The target is shikimate kinase from Desulfobulbus oralis.

Target sequence: MERSWKNQIWRFPVAGMKQNILITGFMGAGKSSVARALAELTGLFAVDTDDLIESLLHCSIKSYFVSHGENAFRRLEQRLANWLASSVDHTIVATGGGFFQVQGLMELGQVCFLNADFDTICRHLHVCAGDQQTVMRPLFQNLEAAKKRFDERLPLYRQNAHHIITVGTQDSMDLARQIQDILRQNGLLAQ

Starting binder sequence: MKTPEEEVEERMALFQAAMRRLAEAKKKGEDPEETFKNFLKEYGLTEKEFEKASEDFFRFMMIF

Co-folded model of the target and the binder:
């Protein structure tokens, strides 16, 4: 500690090395909770891409999407990715559900995909149809459509990740320990 | 007059509120169909309006 702070004037981030840890996954996969737990374990700060985008907006990202459309929102995500690539290092980044689609994602740092199944996602979002399927026909149809889109998108998350973390019964701290262990074992995170 | 953006956000919040109420009703052993009908009546919603809310929620679930 003593030697590091005394040299702060001379210690700018090393150019060309990205030591970020990005957490990807569907909405409801636990990205924010895992990011907070990983910050506790590693001592790194955590940021959220949706929060960062909202810092530029005078409205929520949902409102922005409704007003300006998906293409405009994806352009903001790409602008953020470019800023992360140039200006952010040694940081945990929880990503919005669609952020994995940005150009240059895997150069931003180590991408860890939280691979939760559809039922787990729905439970976390409190939208499980379960025993209610026979009661709410419109919900059932929309839920089936969402499952189909989930299945179509799942391989894209896997293809854009360095590490795939299967979400089972673990809590957020257990998942964060798994991520830390994987990165340490591969020489991608300091001991 | 609400903007289209405000209407979407309200519909998504109502959808989640309904789903939480149905989950609570299941834990208490209450009739889910009656619970849903009472929710719609309480909020002045038609089934078609609720279908729109669920559609918006699951669409944005895949975006964000």
């Amino acid at each position: 500690m003593e030697r590091s702070w005394k040299n702060q004037i001379w210690r700018f981030p090393v150019a060309g090395m990205k030591q970020n840890i990005l957490i990807t996954g569907f909405m409801g996969a636990g990205k924010s909770s895992v990011a907070r737990a990983l910050a506790e374990l590693t001592g790194l700060f955590a940021v959220d891409t949706d929060d960062l985008i909202e810092s530029l907006l005078h409205c929520s990202i949902k409102s922005y999407f409704v007003s300006h459309g998906e293409n405009a929102f994806r352009r903001l995500e790409q602008r953020l990715a470019n800023w992360l690539a140039s200006s952010v290092d040694h940081t945990i980044v929880a990503t919005g559900g669609g952020f994995f689609q940005v150009q240059g994602l895997m150069e931003l740092g180590q991408v860890c995909f939280l691979n939760a199944d559809f039922d787990t996602i729905c439970r976390h979002l409190h939208v499980c149809a379960g025993d209610q399927q026979t009661v709410m026909r419109p919900l059932f149809q929309n839920l089936e459509a969402a499952k189909k889109r989930f299945d179509e998108r799942l391989p894209l998350y896997r293809q854009n990740a360095h590490h795939i973390i299967t979400v089972g019964t673990q809590d957020s701290m257990d998942l964060a320990r798994q991520i830390q262990d994987i990165l340490r074992q591969n020489g991608l995170l300091a001991q | 007059m609400k903007t289209p953006e405000e209407e979407v956000e309200e519909r998504m919040a109502l959808f989640q509120a309904a789903m939480r109420r149905l989950a609570e009703a299941k834990k208490k052993g209450e009739d889910p169909e009656e619970t849903f009908k009472n929710f719609l009546k309480e909020y002045g919603l038609t089934e078609k309006e609720f279908e729109k809310a669920s559609e918006d929620f699951f669409r944005f679930m895949m975006i964000f």

Every structure and binding outcome here is a computed prediction, not a measurement.

## Design 1

We begin with R20S/E33Y/S54L. In the starting binder, Arg20 rests against the target's His126, Glu33 against its Val135, and Ser54 hydrogen-bonds to its Asn142.

Predicted affinity falls sharply, so the starting binder remains the current lead. No reliable bound structure emerges. Leucine cannot make serine's side-chain hydrogen bond, which may matter, but we cannot single out any one change.

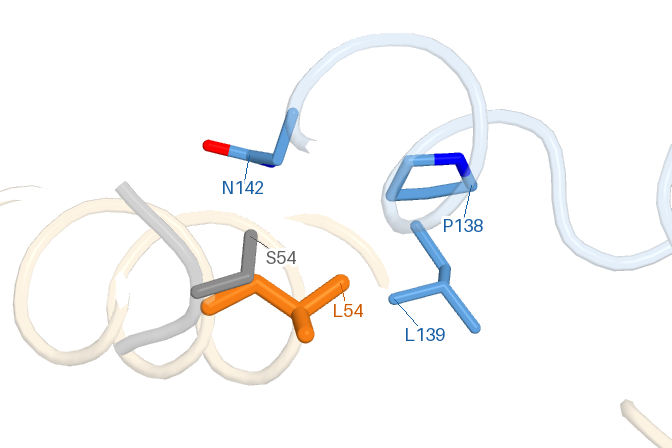
The binder's S54L change, with the old side chain gray, the new one orange, and target residues Pro138, Leu139 and Asn142 blue. These views use one predicted model apiece and draw its polar contacts as dashes; the discussion ignores those that don't recur across predictions.

## Design 2

Next comes E9D/P32E/D56E. The binder's Glu9 hydrogen-bonds to target Ser60 and Ser63, Pro32 grazes target Gln132 and Val135, and Asp56 has no lasting contact.

The combination is predicted to boost binding and becomes the current lead. The shorter Asp9 keeps only the Ser60 bond, while Glu32 and Glu56 merely brush the target. Nearby, binder Val8 gains contact with target Lys62. The first helix may settle more favorably, though the contacts offer no clear explanation.

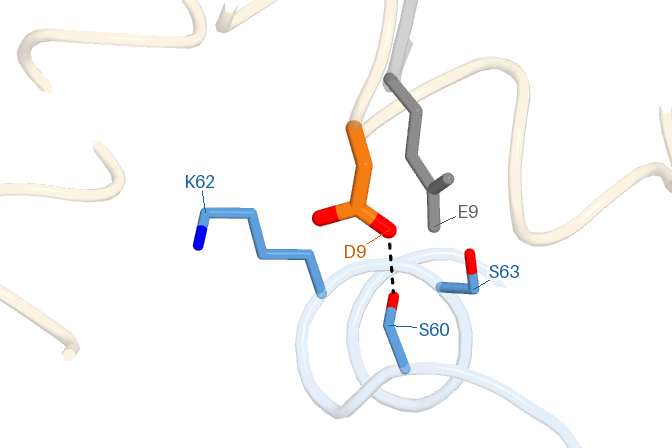
E9D, with target Ser60, Lys62 and Ser63.

## Design 3

Now consider E55F/F57M/F64M. Binder Glu55 skims target Asn142, and Phe57 lies against target Leu125 and Val127. Phe64, the binder's last residue, nestles among the target's Ile61, Lys62, Phe65 and Phe73.

These changes are predicted to be strongly deleterious, and the binder can no longer be placed with confidence. Removing aromatic rings from separate hydrophobic patches is a plausible cause.

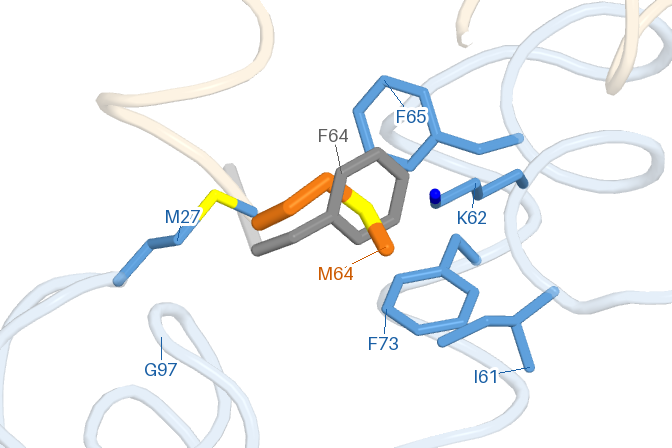
F64M, with target Ile61, Lys62, Phe65 and Phe73.

## Design 4

M12G/F15Y alters the binder's first helix, where Met12 touches target Lys62 and Phe15 touches target Val127 and Leu139.

We see a large drop in predicted affinity. Tyr15 keeps the same partners, but Gly12 loses contact with the target. Glycine may also loosen the helix, and the tyrosine hydroxyl may be poorly suited to its nonpolar neighbors.

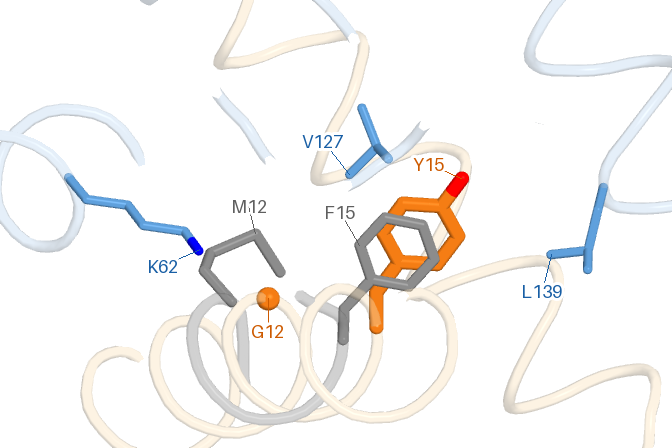
M12G/F15Y, with target Lys62, Val127 and Leu139.

## Design 5

What about K26M/F64Y? In the current lead, Lys26 only just reaches target Gly130 and Asp131, while Phe64 occupies the pocket around target Phe65 and Phe73.

The pair is predicted to diminish binding. Met26 meets target Gly130. Tyr64 hydrogen-bonds to target Asp50 but leaves Lys62, and its backbone switches from target Gly97 to Gly98 and Arg74. The new polar bonds may not repay the cost of shedding water and repositioning the binder's tail.

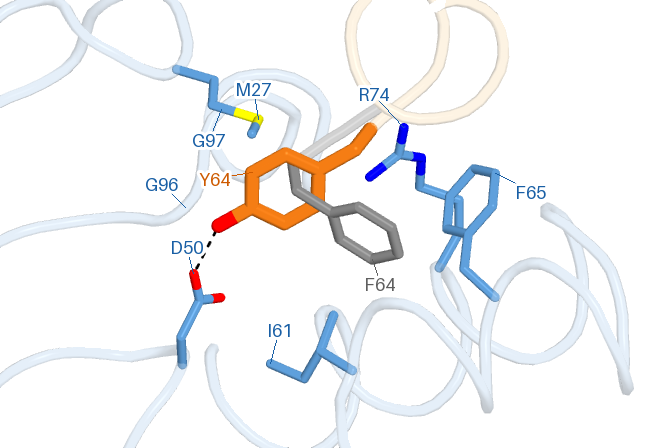
F64Y, with target Met27, Asp50, Phe65 and Arg74.

## Design 6

F36Y/F60Y/I63L is chemically conservative. Binder Phe36 contacts target Val135 and Met136, and Phe60 contacts target Lys62 and Phe65. Binder Ile63 also touches Phe65, and its backbone bonds to target Gly98.

Predicted affinity falls. Tyr36 loses Val135, Tyr60 trades Lys62 for target Val66, and the Leu63 backbone bonds to target Arg74 instead of Gly98. Exact shape may matter here, although the effects cannot be separated.

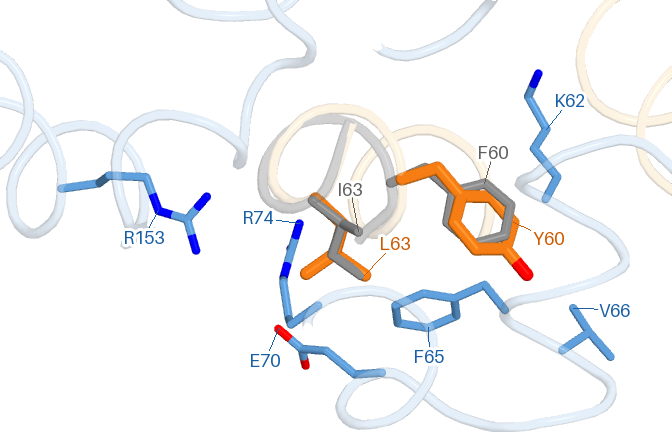
F60Y/I63L, with target Lys62, Phe65, Val66 and Arg74.

## Design 7

Here F64M appears alone, replacing the binder ring that sits among target Ile61, Lys62, Phe65 and Phe73.

The change is predicted to be deleterious. Met64 retains Ile61 and Phe73 and adds a backbone bond to target Gly98, but loses Lys62 and Phe65. This time we can assign the cost to one position: a flexible chain probably fills this pocket less well than a flat ring.

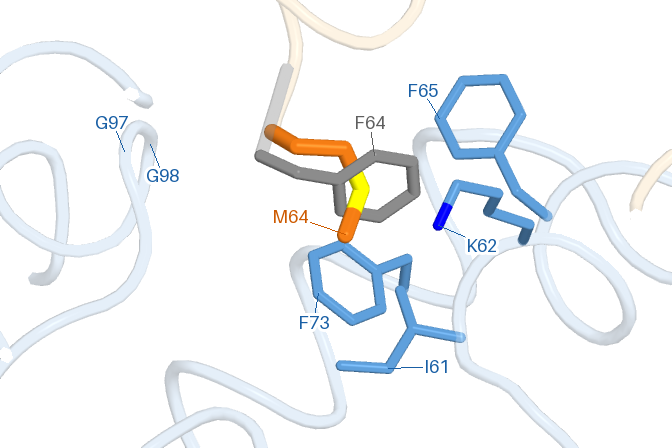
F64M, with target Ile61, Phe65, Phe73 and Gly98.

## Design 8

E51Y takes us to the binder's third helix, where Glu51 leans on target Pro138.

Predicted affinity rises, and we carry the change forward in the current lead. Tyr51 covers both Pro138 and target Leu139, and its backbone hydrogen-bonds to target Asn142. An aromatic face likely suits this nonpolar surface better than a carboxylate, which prefers to stay in water.

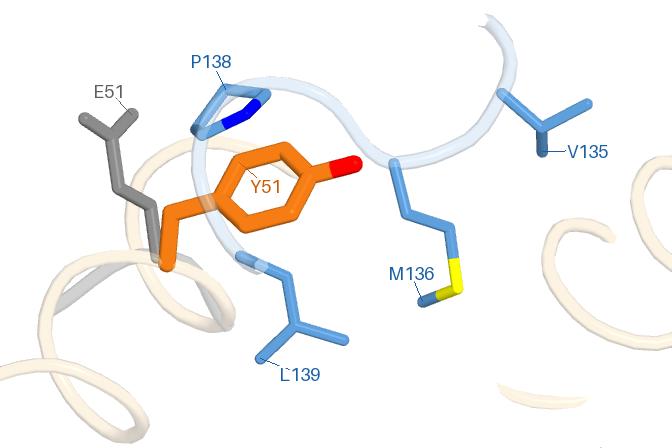
E51Y, with target Val135, Met136, Pro138 and Leu139.

## Design 9

Take F36T/F58M. Binder Phe36 touches target Met136, while Phe58 reaches across the target's Val127, Leu139, Asn142, Leu143 and Ala146.

Together they are predicted to diminish binding greatly. Thr36 still meets Met136, but binder Leu22 no longer does, and Met58 loses Val127 and Leu139. The ring at 58 probably helps bridge the target's loop and helix; threonine, a poor helix former, may add to the cost.

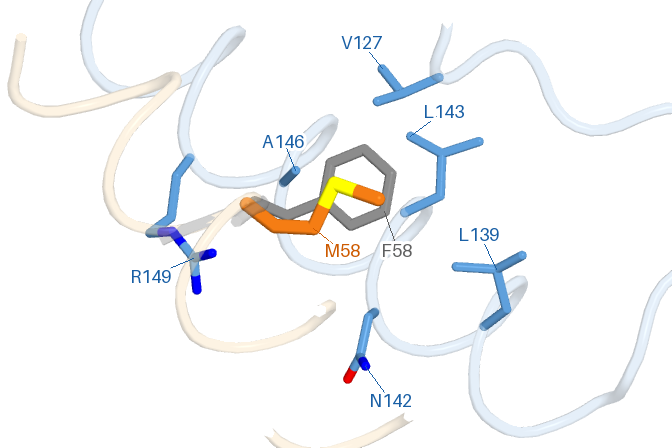
F58M, with target Val127, Leu139, Leu143 and Ala146.

## Design 10

We turn to V8P/F60E/F64V. Binder Val8 contacts target Lys62, Ser63 and Val66, Phe60 contacts target Lys62 and Phe65, and Phe64 fills the adjoining pocket.

Predicted affinity falls steeply. Pro8 disengages, Glu60 hardly reaches Lys62, and Val64 keeps only its backbone bond to target Gly97. Binder Arg11 also ends up near the like-charged Lys62. Lost hydrophobic packing is a likely reason, perhaps compounded by proline distorting the helix.

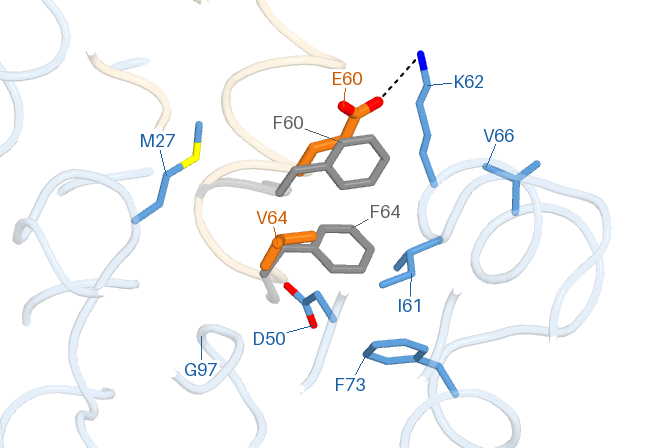
F60E/F64V, with target Ile61, Lys62, Phe73 and Gly97.

## Design 11

The sole change is I63K. Binder Ile63 lies against target Phe65, with backbone hydrogen bonds to target Arg74 and Gly98.

Lysine is predicted to be highly deleterious. It still touches Phe65, reaches target Phe73 and bonds to the backbone of target Gly97, but the Arg74 and Gly98 bonds disappear. Their loss, along with a charge placed among aromatic rings, probably outweighs the added contact.

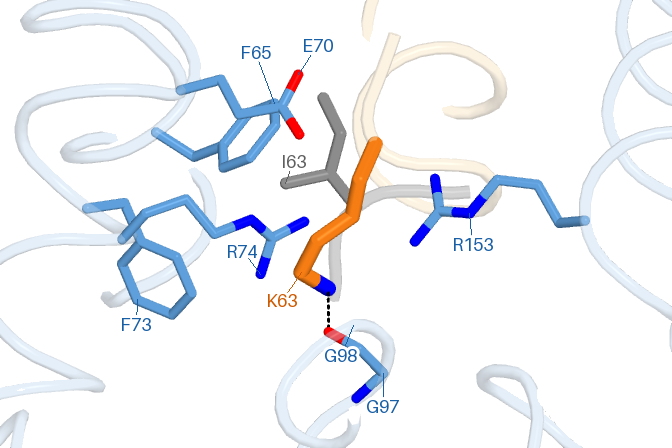
I63K, with target Phe65, Phe73, Arg74, Gly97 and Gly98.

## Design 12

E5Q/E33Y removes two negative charges from the binder. Glu5 contacts target Val66 and Ser67 and bonds through its backbone to target Ser63; Glu33 rests on target Val135.

The pair is predicted to be beneficial and joins the current lead. Gln5 keeps the backbone bond and lies against Ser63 and Ser67, while Tyr33 spans Val135 and target Met136. Better coverage of that hydrophobic loop may explain the gain, though either change could contribute. E33Y also appears in design 1, so an unfavorable combination need not rule out its members.

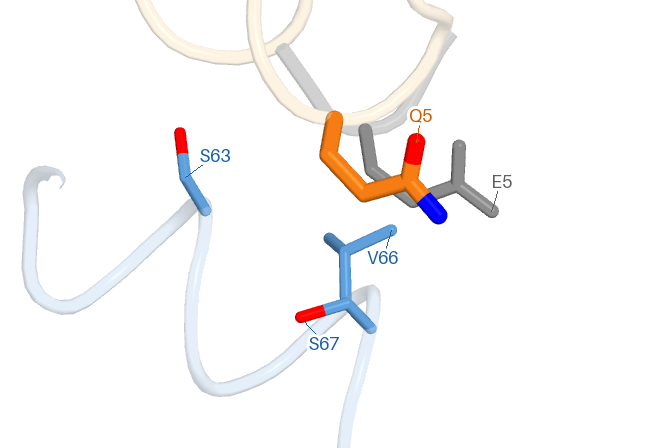
E5Q, with target Ser63, Val66 and Ser67.

## Design 13

With Q5K/F58W, we change binder Gln5, beside target Ser63 and Ser67, and binder Phe58, against target Val127, Asn142, Leu143 and Ala146.

The result is a fall in predicted affinity. Trp58 keeps those partners and adds target Phe118 and Cys122. Lys5 shifts to target Cys59 and Ser60, while binder Val8 and Met12 lose contacts. The larger ring or the new charge may unsettle the fit of the first helix.

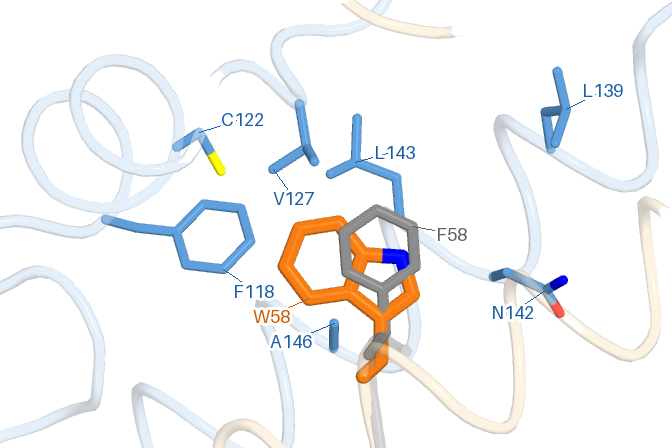
F58W, with target Phe118, Cys122, Val127 and Leu143.

## Design 14

Next is Q16S/K26N/M61V. Binder Gln16 hydrogen-bonds to the backbone of target Leu125, Lys26 forms a salt bridge with target Asp131, and Met61 presses against Leu125.

This set is predicted to diminish binding severely. Ser16 and Asn26 make no lasting contact, Val61 touches target Met27 and Leu125, and the whole binder shifts. The shorter side chains probably cannot reach the polar partners that help position it.

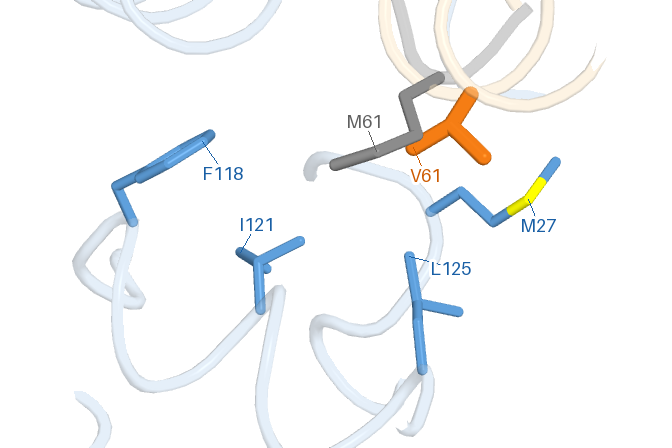
M61V, with target Met27, Phe118, Ile121 and Leu125.

## Design 15

Q5E/D9E/I63N restores two starting residues and alters the tail. Binder Gln5 touches target Ser63 and Ser67, Asp9 bonds to target Ser60, and Ile63 engages target Phe65, Arg74 and Gly98.

Predicted affinity declines. Glu5 loses its backbone bond to Ser63, while Glu9 gains a bond to that serine. Asn63 bonds to target Arg149 but gives up Phe65 and Gly98. As with leucine and lysine, the replacement may fail to seat the backbone as isoleucine does.

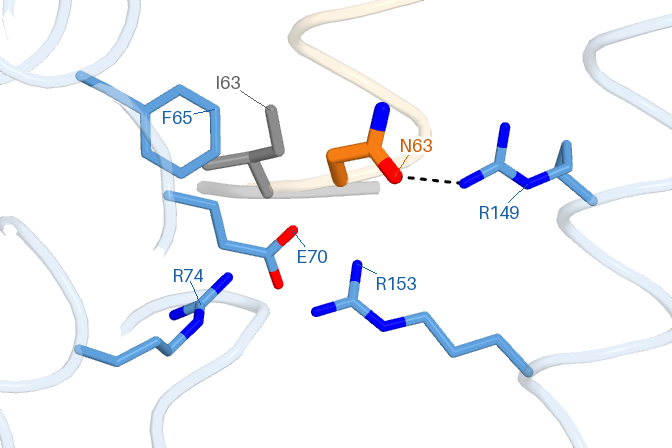
I63N, with target Phe65, Arg74 and Arg149.

## Design 16

L22M/I63M/F64W keeps all three positions hydrophobic. Binder Leu22 touches target Met136, while Ile63 and Phe64 both meet target Phe65 and bond to the backbones of target Gly98 and Gly97, respectively.

The predicted effect is deleterious. Met22 retains Met136, but the tail rearranges. Met63 loses Gly98 to Trp64, which also bonds to target Asp50 and leaves target Lys62, Phe65 and Gly97. Tryptophan may be too bulky to sit as phenylalanine does.

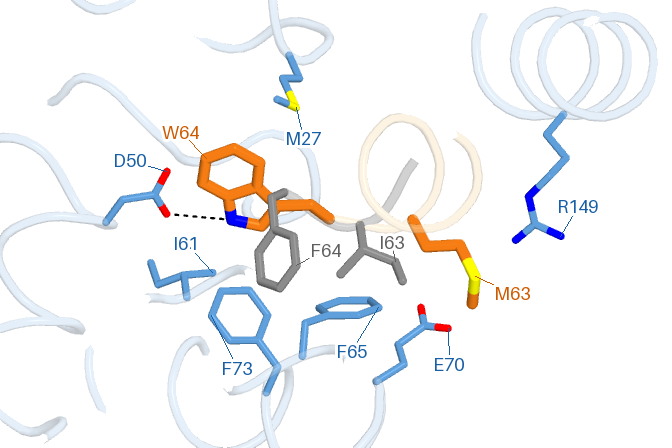
I63M/F64W, with target Asp50, Ile61, Phe65, Glu70 and Phe73.

## Design 17

Consider E32Y/F58L. Binder Glu32 now contacts target Gly130 and Gln132 and bonds to the backbone of target Asp131, close to that residue's negative charge. Binder Phe58 spans target Val127 and the helix around Leu143.

Predicted affinity plunges, leaving no dependable structure to inspect. Any relief of charge repulsion is apparently outweighed, perhaps by losing the hydrogen bond or the ring's reach.

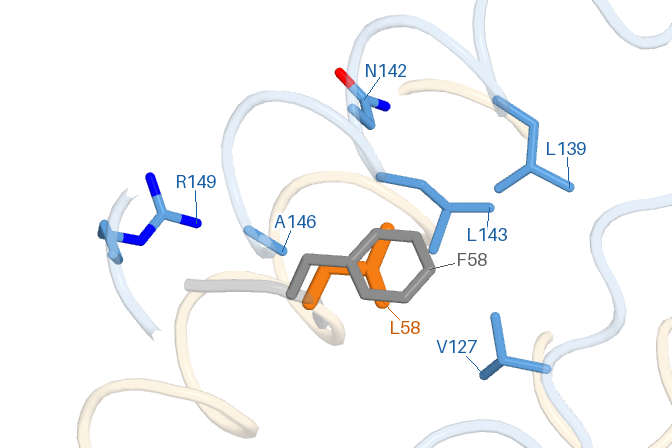
F58L, with target Val127, Asn142, Leu143 and Ala146.

## Design 18

Now we have L22W/Y51L/M62Q. Binder Leu22 touches target Met136, Tyr51 covers target Met136, Pro138 and Leu139, and Met62 sits against target Phe26, Arg149 and Phe150.

These changes are predicted to diminish binding, so the current lead stands. Trp22 adds target Thr134 and Leu139. Leu51 keeps its packing but loses the backbone bond to target Asn142, and Gln62 exchanges both phenylalanines for target Arg153. A polar amide may be a poor substitute for methionine beside those rings.

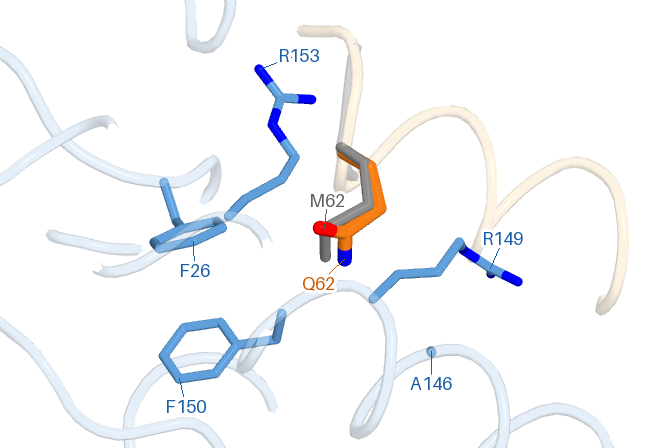
M62Q, with target Phe26, Arg149, Phe150 and Arg153.

## What the predictions favor

The best overall is design 12, which carries E5Q/E9D/P32E/E33Y/E51Y/D56E and is predicted to bind far better than the starting binder.

Final binder sequence: MKTPQEEVDERMALFQAAMRRLAEAKKKGEDEYETFKNFLKEYGLTEKEFYKASEEFFRFMMIF

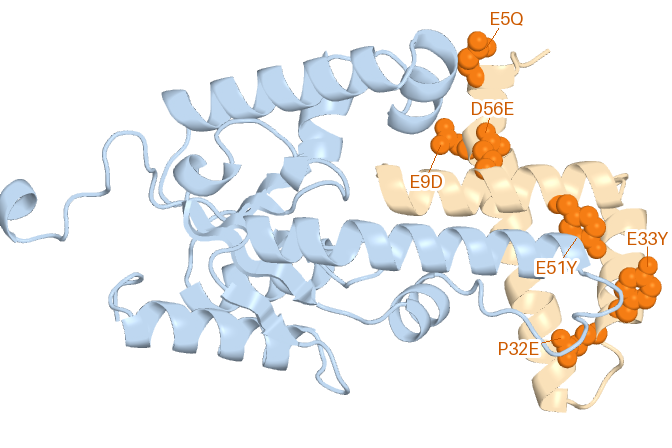
The final complex, with the target pale blue, the binder pale orange, and side chains that differ from the start as orange spheres.

The predictions favor a closely fitted hydrophobic end to the binder. Phe64 fills the pocket formed by target Ile61, Lys62, Phe65 and Phe73, Ile63 sits beside it, and their backbones bond to target Gly97, Gly98 and Arg74. Single changes support both residues. Combined changes suggest, less firmly, keeping phenylalanine at binder positions 57, 58 and 60 and methionine at 61 and 62.

Along the target's Val135 to Leu139 stretch, the predictions favor aromatic coverage, most clearly from binder Tyr51 and possibly from Tyr33. They also appear to favor a first helix with hydrophobic side chains at 8, 12 and 15, and with Gln16 and Lys26 long enough to reach the target's Leu125 backbone and Asp131.

They disfavor a positive charge at binder position 63, and designs with smaller or larger replacements at 58 and 64 or with glycine or proline at contact sites in the first helix. Extra contacts alone do not ensure higher predicted affinity: the favored designs keep the hydrophobic anchors and adjust the surface around them.